# Side-chain substitutions in an antibody Fv directed at a bacterial response regulator

A surface of mixed charge poses an awkward chemical problem: a side chain that complements one residue may repel its neighbour, and every buried polar group needs a partner to replace the water it loses. The site considered here, on a bacterial two-component system response regulator, intersperses arginines and aspartates with a few nonpolar residues.

Target sequence: MTELPIDENTPRILIVEDEPKLGQLLIDYLRAASYAPTLINHGDKVLPYVRQTPPDLILLDLMLPGTDGLTLCREIRRFSDIPIVMVTAKIEEIDRLLGLEIGADDYICKPYSPREVVARVKNHFAPL

Starting antibody Fv: VH: QITLKESGPTLVKPTQTLTLTCTVSGFSLTRYSVHWIRQPPGKALEWLGVITRLDSTRYNAAFMSRLTITKDNSKNQVVLTMNNMDPVDTATYYCARLDTGINALDYWGQGTLVTVSS VL: DIQMTQSPSSLSASVGDRVTITCKASQDIENWLAWYQQKPGKAPKLLIYDASTRYTGVPDRFSGSGYGTDFTFTISSLQPEDIATYFCQQYYDRPLTFGQGTKLEIK

Modelled complex:
């Protein structure tokens, strides 16, 4: 019996979110859309995970306990091109983050529709 | 079939600006990042920079003051611009794509030799 | 920047020999290391990534090992078509940096 390559069949999505209910909501919607989500709820755990188990996309909350999302985005870009979608509570922060050139690929403002999040993730993985 | 091909001038005079184009086929620039790397004759390869699928760029600090990478997704082209060329910039210039699944440069162009001399 | 130091700079060996090339990083890079083969006038070809994982289509005689700072690339039985320069590359941190290469010749 031949095992299927996991990377070709199920894109892995890292969710970095410290609010448990929101984290679970994103897990549920991404699983329903046939992705493989993983949740990390503390900024200090993100870099070791990304280096050891590189995901196919990262949903990265700006405000985290431990290492914050801005710092994490800059640090991940020191070694990786993995798509990063930043999540922020304030729309006006998006313009500031763009001006800082932190290396994120997309931005979403809270409150967001889970469907909007899934649609943005799908756009990053659309077939050729 | 996945291909990358570098094109541009082969001879540039000191102080001039180099413009190289990487034309890609078999994959989308909206899905893969493209890196620029050069190899001076007889020396180690040097990483120049990257442009990501959403046009974010990062450059090697040694070159960032005179290096620009841009792209046009509809034309399948990535463009390297390097100002103020000097004879030490003589090298073969490559574009390569990164496979995020393995974090490695899996397809490279054939390279183009750029000579900088009077 | 992470410096990659390769040894030896050149090597002469006979067909059938076991060839070993080493690469040392100036800091811990875990297993984030690749090995490339570059034949004269050609683009580099990826052989090994993650220090020890053979890229698809690469013959079994090529292998890699190591973790941290010290890495080894091995050709178990040298073939005539293996004449090339071999170099390591770290991708632990940017800028990406490369070893200076080992030129391999057949006796």

Structures and binding outcomes alike are predictions, unsupported by any measurement. Numbering is sequential along each chain and follows no antibody convention. Each round modifies the parent sequence, meaning the best design so far, and is judged against it.

## Heavy-chain Gly101Arg

Heavy-chain Gly101Arg is predicted to improve binding greatly. The starting Fv cannot be placed reliably on the target, whereas the new CDR-H3 arginine forms a salt bridge with target Asp56. That attraction apparently outweighs the nearby positive charge of target Arg12. The variant becomes the parent sequence.

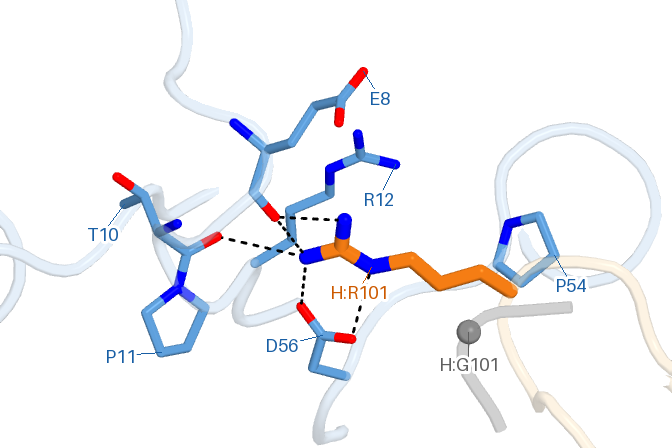
Heavy-chain Gly101Arg beside target Arg12 and Asp56, with the old residue gray, the new one orange and target residues blue. Here and below, any dashes link polar atoms that lie close in one sampled model; the text goes by what most predictions agree on, which may be fewer bonds.

## Heavy-chain Thr100Tyr and Arg101Tyr

With heavy-chain Thr100Tyr and Arg101Tyr, the Fv is predicted to bind far worse. In the parent, Thr100 rests against target Asp81 and Ile82 while Arg101 pairs with target Asp56; the variant has no dependable binding mode. Lost charge or added aromatic bulk could be responsible, and the pair is discarded.

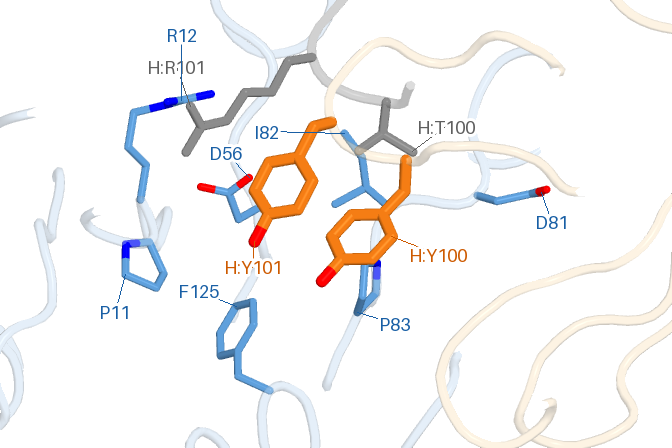
Heavy-chain Thr100Tyr and Arg101Tyr with target Arg12, Asp56, Asp81 and Ile82.

## Heavy-chain Thr52Arg

Heavy-chain Thr52Arg, in CDR-H2, is far superior by the score. Threonine only packs against target Asp81. Arginine keeps that contact, adds a salt bridge to the same residue and lies against target Arg77 despite their like charges. Its long, cationic side chain probably compensates the carboxylate as threonine cannot. The substitution is carried forward.

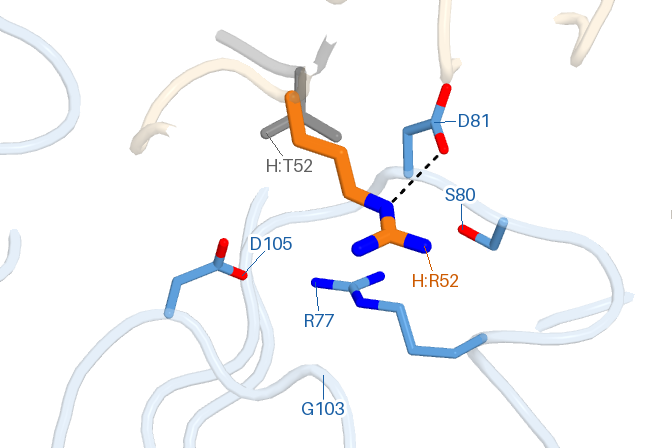
Heavy-chain Thr52Arg near target Arg77, Asp81 and Asp105.

## Heavy-chain Thr100Arg and Asn103Arg

Together, heavy-chain Thr100Arg and Asn103Arg are predicted to impair binding. Position 100 exchanges its packing against target Asp81 and Ile82 for a salt bridge with target Asp56. Position 103, previously in marginal contact, hydrogen-bonds to the backbone of target Arg51. Crowding positive charge into CDR-H3 may cost more than these bonds return. The parent stands.

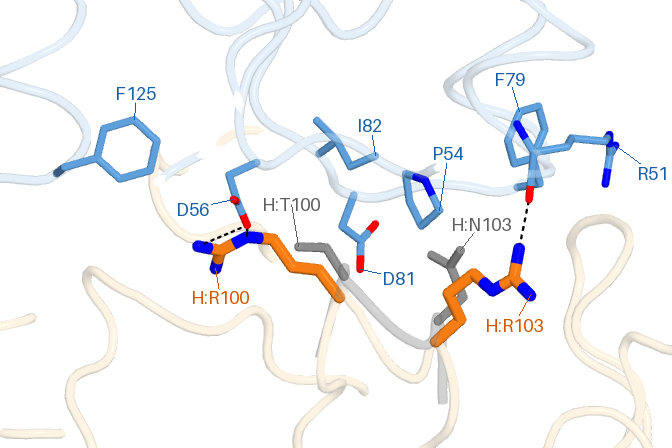
Heavy-chain Thr100Arg and Asn103Arg with target Arg51, Asp56, Asp81 and Ile82.

## Light-chain Arg94His

Light-chain Arg94His is predicted to be strongly deleterious. This CDR-L3 residue keeps its main-chain hydrogen bond to target Arg78 but loses its packing there and its salt bridge with target Asp81. Heavy-chain Arg58 and Arg101 also lose hydrogen bonds to the target backbone. Histidine, shorter and mostly uncharged, seems a poor partner for the aspartate, and arginine is retained.

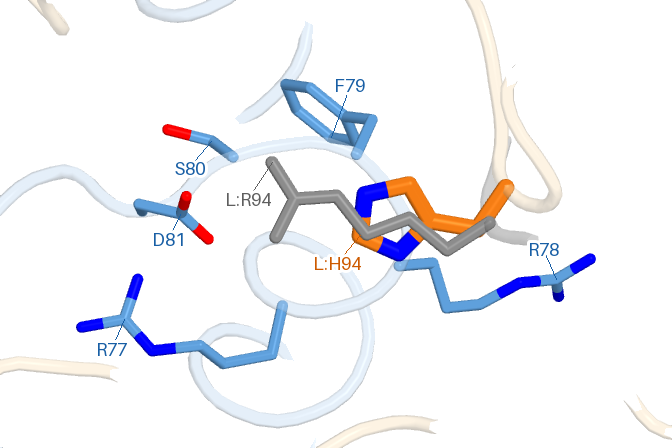
Light-chain Arg94His beside target Arg78 and Asp81.

## Light-chain Trp32Met

Light-chain Trp32Met is predicted to be neutral. The CDR-L1 tryptophan contacts target Arg51 and Phe79, and methionine reaches only the former. Light-chain Glu30 and Asn31 gain hydrogen bonds to target Gln52, perhaps offsetting losses here and in CDR-H2. The parent sequence is unchanged.

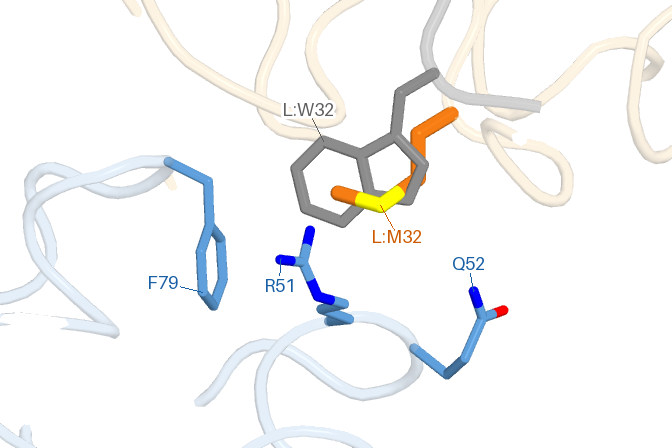
Light-chain Trp32Met with target Arg51, Gln52 and Phe79.

## Heavy-chain His35Lys and light-chain Tyr92Glu

Combining heavy-chain His35Lys with light-chain Tyr92Glu is expected to hurt binding severely. Lysine turns a hydrogen bond with target Asp81 into a salt bridge, while glutamate replaces packing and a backbone hydrogen bond at target Arg51 with another salt bridge. Heavy-chain Ser33 also loses its hold on target Asp81. The new ion pairs may not repay the cost of desolvating them, although neither substitution can be blamed alone. Both are dropped.

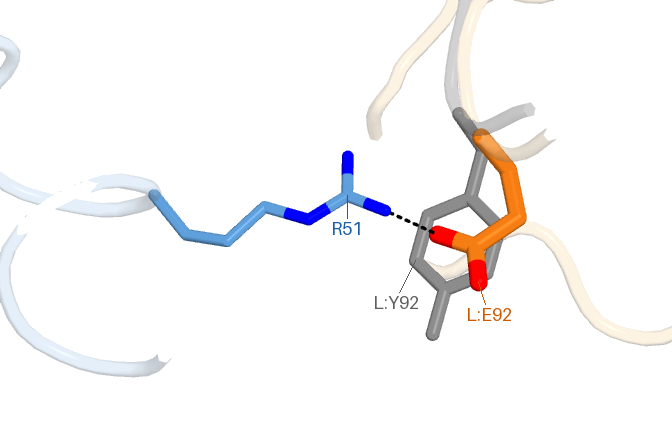
Light-chain Tyr92Glu next to target Arg51.

## Heavy-chain Thr100His

Heavy-chain Thr100His leaves predicted binding about the same and is not adopted. Histidine preserves the contact with target Ile82 and trades packing against target Asp81 for packing and a hydrogen bond at target Asp56. The exchange appears even, suggesting room for a somewhat larger polar residue.

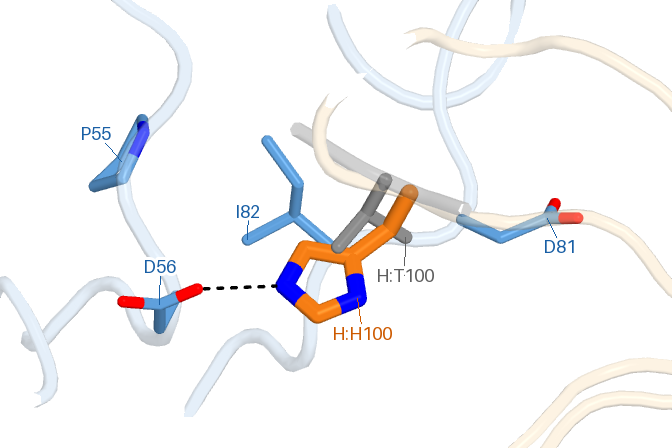
Heavy-chain Thr100His among target Asp56, Asp81 and Ile82.

## Heavy-chain Arg31Ala

Heavy-chain Arg31Ala is expected neither to help nor to hurt. The CDR-H1 arginine hydrogen-bonds to the backbone of target Phe125, whereas alanine makes no persistent contact. The bond presumably contributes little, as is common where water can take a side chain's place. The parent keeps its arginine.

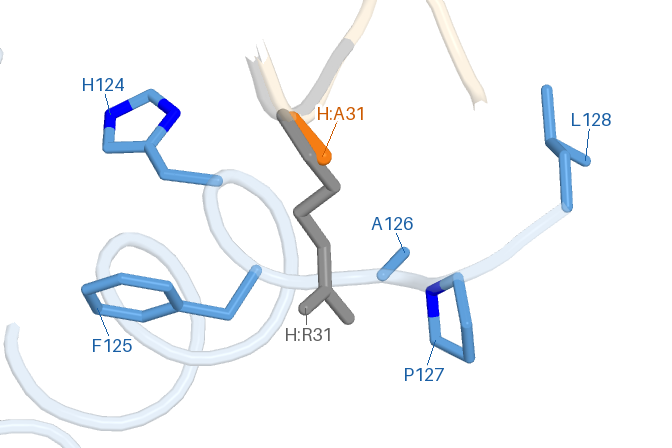
Heavy-chain Arg31Ala near target His124, Phe125 and Leu128.

## Heavy-chain Arg58His and light-chain Trp32Tyr

The variant with heavy-chain Arg58His and light-chain Trp32Tyr is comparable to the parent by the score. Histidine only grazes target Arg77, giving up the hydrogen bond to its backbone, and tyrosine contacts target Arg51 but no longer Phe79. A new bond from heavy-chain Asn103 to the backbone of target Phe79 may compensate. Neither substitution is kept.

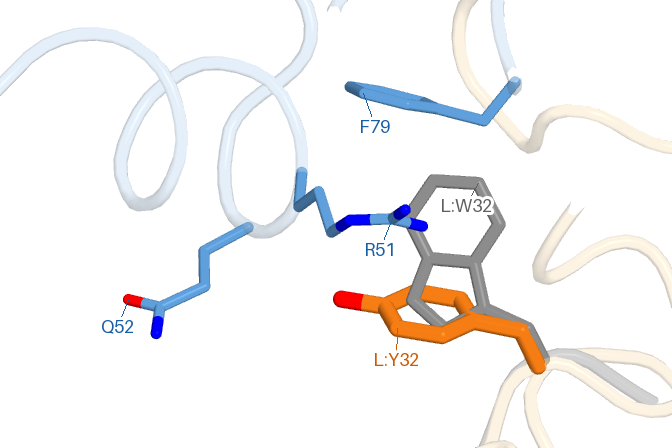
Light-chain Trp32Tyr with target Arg51, Gln52 and Phe79.

## Heavy-chain Ser56His

A neutral effect is predicted for heavy-chain Ser56His. Serine's hydrogen bond to target Asp105 gives way to packing, and heavy-chain Arg52 moves its salt bridge from target Asp81 to Asp105. That arginine thus still has a carboxylate partner, which may explain the tolerance. The parent sequence stays in place.

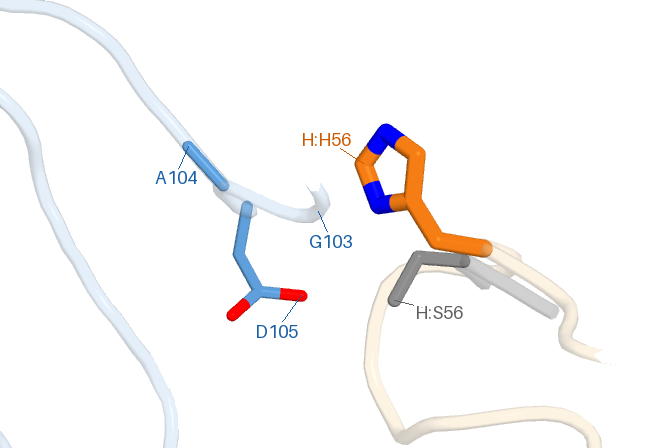
Heavy-chain Ser56His beside target Gly103, Ala104 and Asp105.

## Heavy-chain Leu54Gln

With heavy-chain Leu54Gln, the Fv is predicted to bind about as well as before. Both side chains lie against target Asp105 and His124, so size may matter more than hydrophobicity at this CDR-H2 position. Leucine remains.

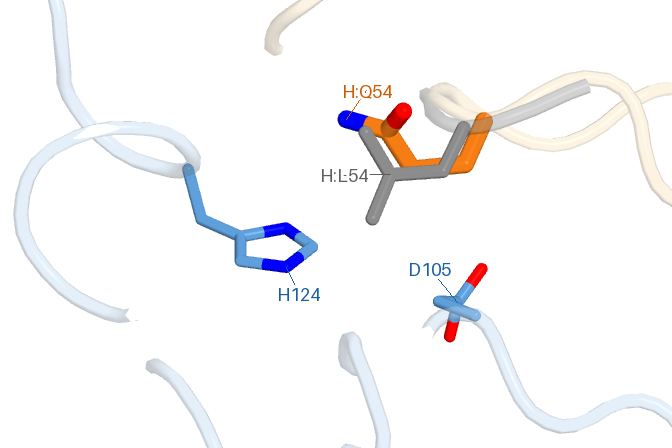
Heavy-chain Leu54Gln with target Asp105 and His124.

## Heavy-chain Arg58Ala and light-chain Arg94Thr

Heavy-chain Arg58Ala with light-chain Arg94Thr is far inferior by the score and is rejected. Alanine loses the hydrogen bond to the backbone of target Arg77. Threonine still engages target Arg78 but forfeits the salt bridge with target Asp81. The light-chain change is the likelier cause, since Arg94His alone is predicted to be costly, whereas the heavy-chain Arg58 bond also disappears in neutral rounds.

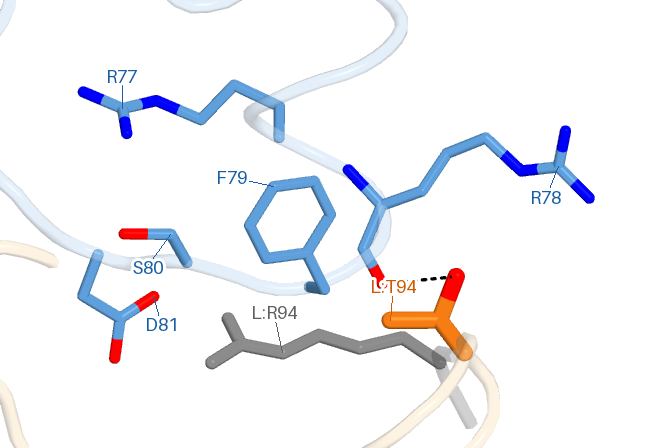
Light-chain Arg94Thr near target Arg78 and Asp81.

## Heavy-chain Leu54Tyr and Leu98His

Heavy-chain Leu54Tyr and Leu98His are jointly predicted to impair binding greatly. In the parent, Leu54 contacts target Asp105 and His124, and Leu98 just brushes target Asp81. No reliable complex emerges for the variant, so contacts cannot explain the loss or assign it to either substitution. Both leucines are retained.

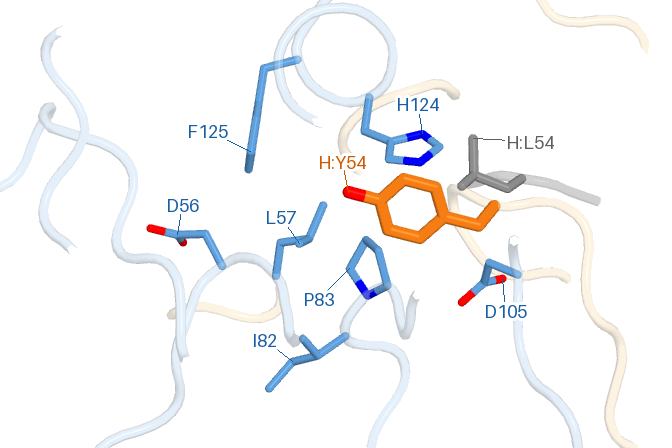
Heavy-chain Leu54Tyr, superimposed on the parent's pose, with target Pro83, Asp105 and His124.

## Heavy-chain Arg53Gln and Ser56Thr

Pairing heavy-chain Arg53Gln with Ser56Thr is predicted to be beneficial. Glutamine stays against target Pro83 but loses arginine's hydrogen bond to the backbone of target Asp56. Threonine keeps serine's hydrogen bond to target Asp105 and adds packing, while light-chain Arg94 gains a bond to the backbone of target Phe79. The extra methyl group, reduced positive charge in CDR-H2, or both may account for the gain. This variant becomes the parent sequence.

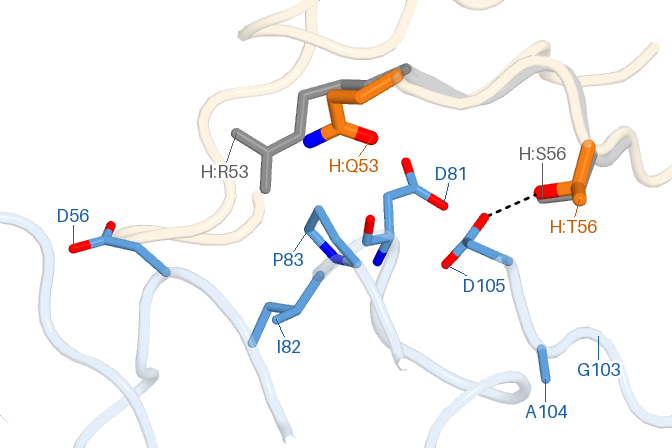
Heavy-chain Arg53Gln and Ser56Thr with target Asp56, Pro83 and Asp105.

## Heavy-chain Arg52Asp

After heavy-chain Arg52Asp, the Fv is predicted to bind much worse. The salt bridge with target Asp81 disappears, along with packing against it and target Arg77, and the new carboxylate sits close to target Asp105. Charge reversal probably replaces attraction with repulsion. Arginine is kept.

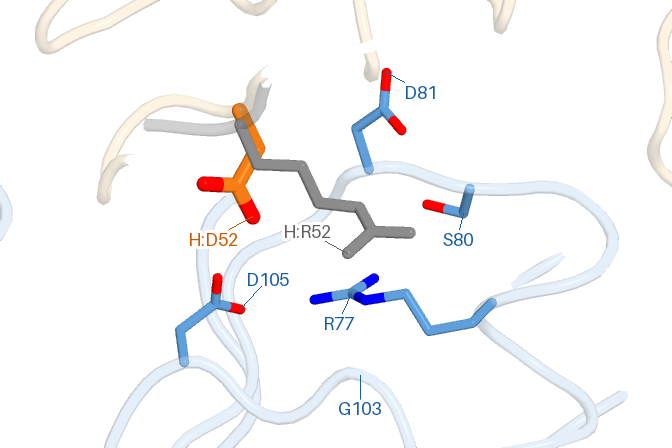
Heavy-chain Arg52Asp near target Arg77, Asp81 and Asp105.

## Heavy-chain Leu54Pro and Arg101Gly

Heavy-chain Leu54Pro with Arg101Gly is predicted to be highly deleterious. Glycine gives up the salt bridge with target Asp56, packing against target Arg12 and bonds to the backbone of target Glu8 and Thr10. Proline touches target Asp105 but no longer His124, and neighbouring CDR-H2 contacts shift or vanish. The first round implicates the missing arginine, though proline may also distort its loop. The parent stands.

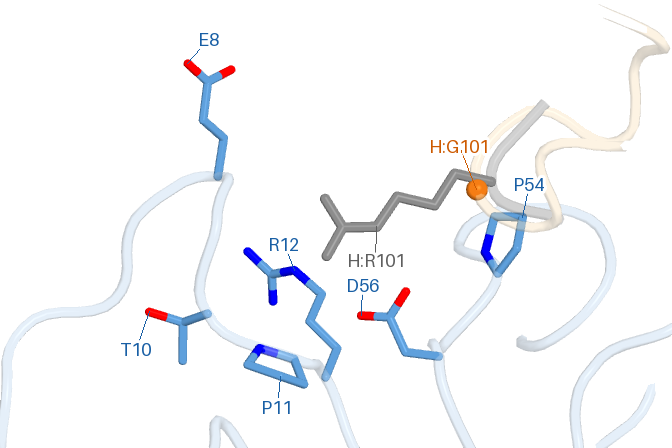
Heavy-chain Arg101Gly beside target Glu8, Thr10, Arg12 and Asp56.

## The resulting design and the preferences of the site

The best design carries heavy-chain Thr52Arg, Arg53Gln, Ser56Thr and Gly101Arg. It has a confidently modelled interface and is predicted to bind far better than the starting Fv.

Final sequence: VH: QITLKESGPTLVKPTQTLTLTCTVSGFSLTRYSVHWIRQPPGKALEWLGVIRQLDTTRYNAAFMSRLTITKDNSKNQVVLTMNNMDPVDTATYYCARLDTRINALDYWGQGTLVTVSS VL: DIQMTQSPSSLSASVGDRVTITCKASQDIENWLAWYQQKPGKAPKLLIYDASTRYTGVPDRFSGSGYGTDFTFTISSLQPEDIATYFCQQYYDRPLTFGQGTKLEIK

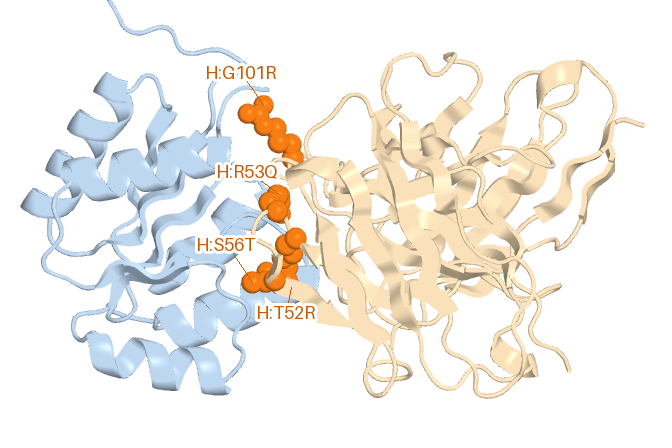
The final complex, with the target pale blue, the Fv pale orange and side chains that differ from the start as orange spheres.

The predictions favor arginines placed where they can reach the target's aspartates: heavy-chain Arg101 for target Asp56, and heavy-chain Arg52 and light-chain Arg94 for target Asp81. Neutral polar groups complete this network, with heavy-chain Ser33 and His35 bonding to target Asp81 and heavy-chain Thr56 to target Asp105. That threonine is favored together with heavy-chain Gln53, which lies against target Pro83.

Packing positions allow some latitude. The predictions tolerate threonine or histidine at heavy-chain 100, leucine or glutamine at heavy-chain 54, and an aromatic residue or methionine at light-chain 32. Heavy-chain Arg31 and Arg58 appear dispensable.

The predictions disfavor replacing any of the three aspartate-binding arginines. They also disfavor, as pairs, further arginines at heavy-chain 100 and 103, rings at heavy-chain 54 and 98, and charges at heavy-chain 35 and light-chain 92. On this surface, a new salt bridge appears most useful when it preserves the packing and hydrogen bonds around it.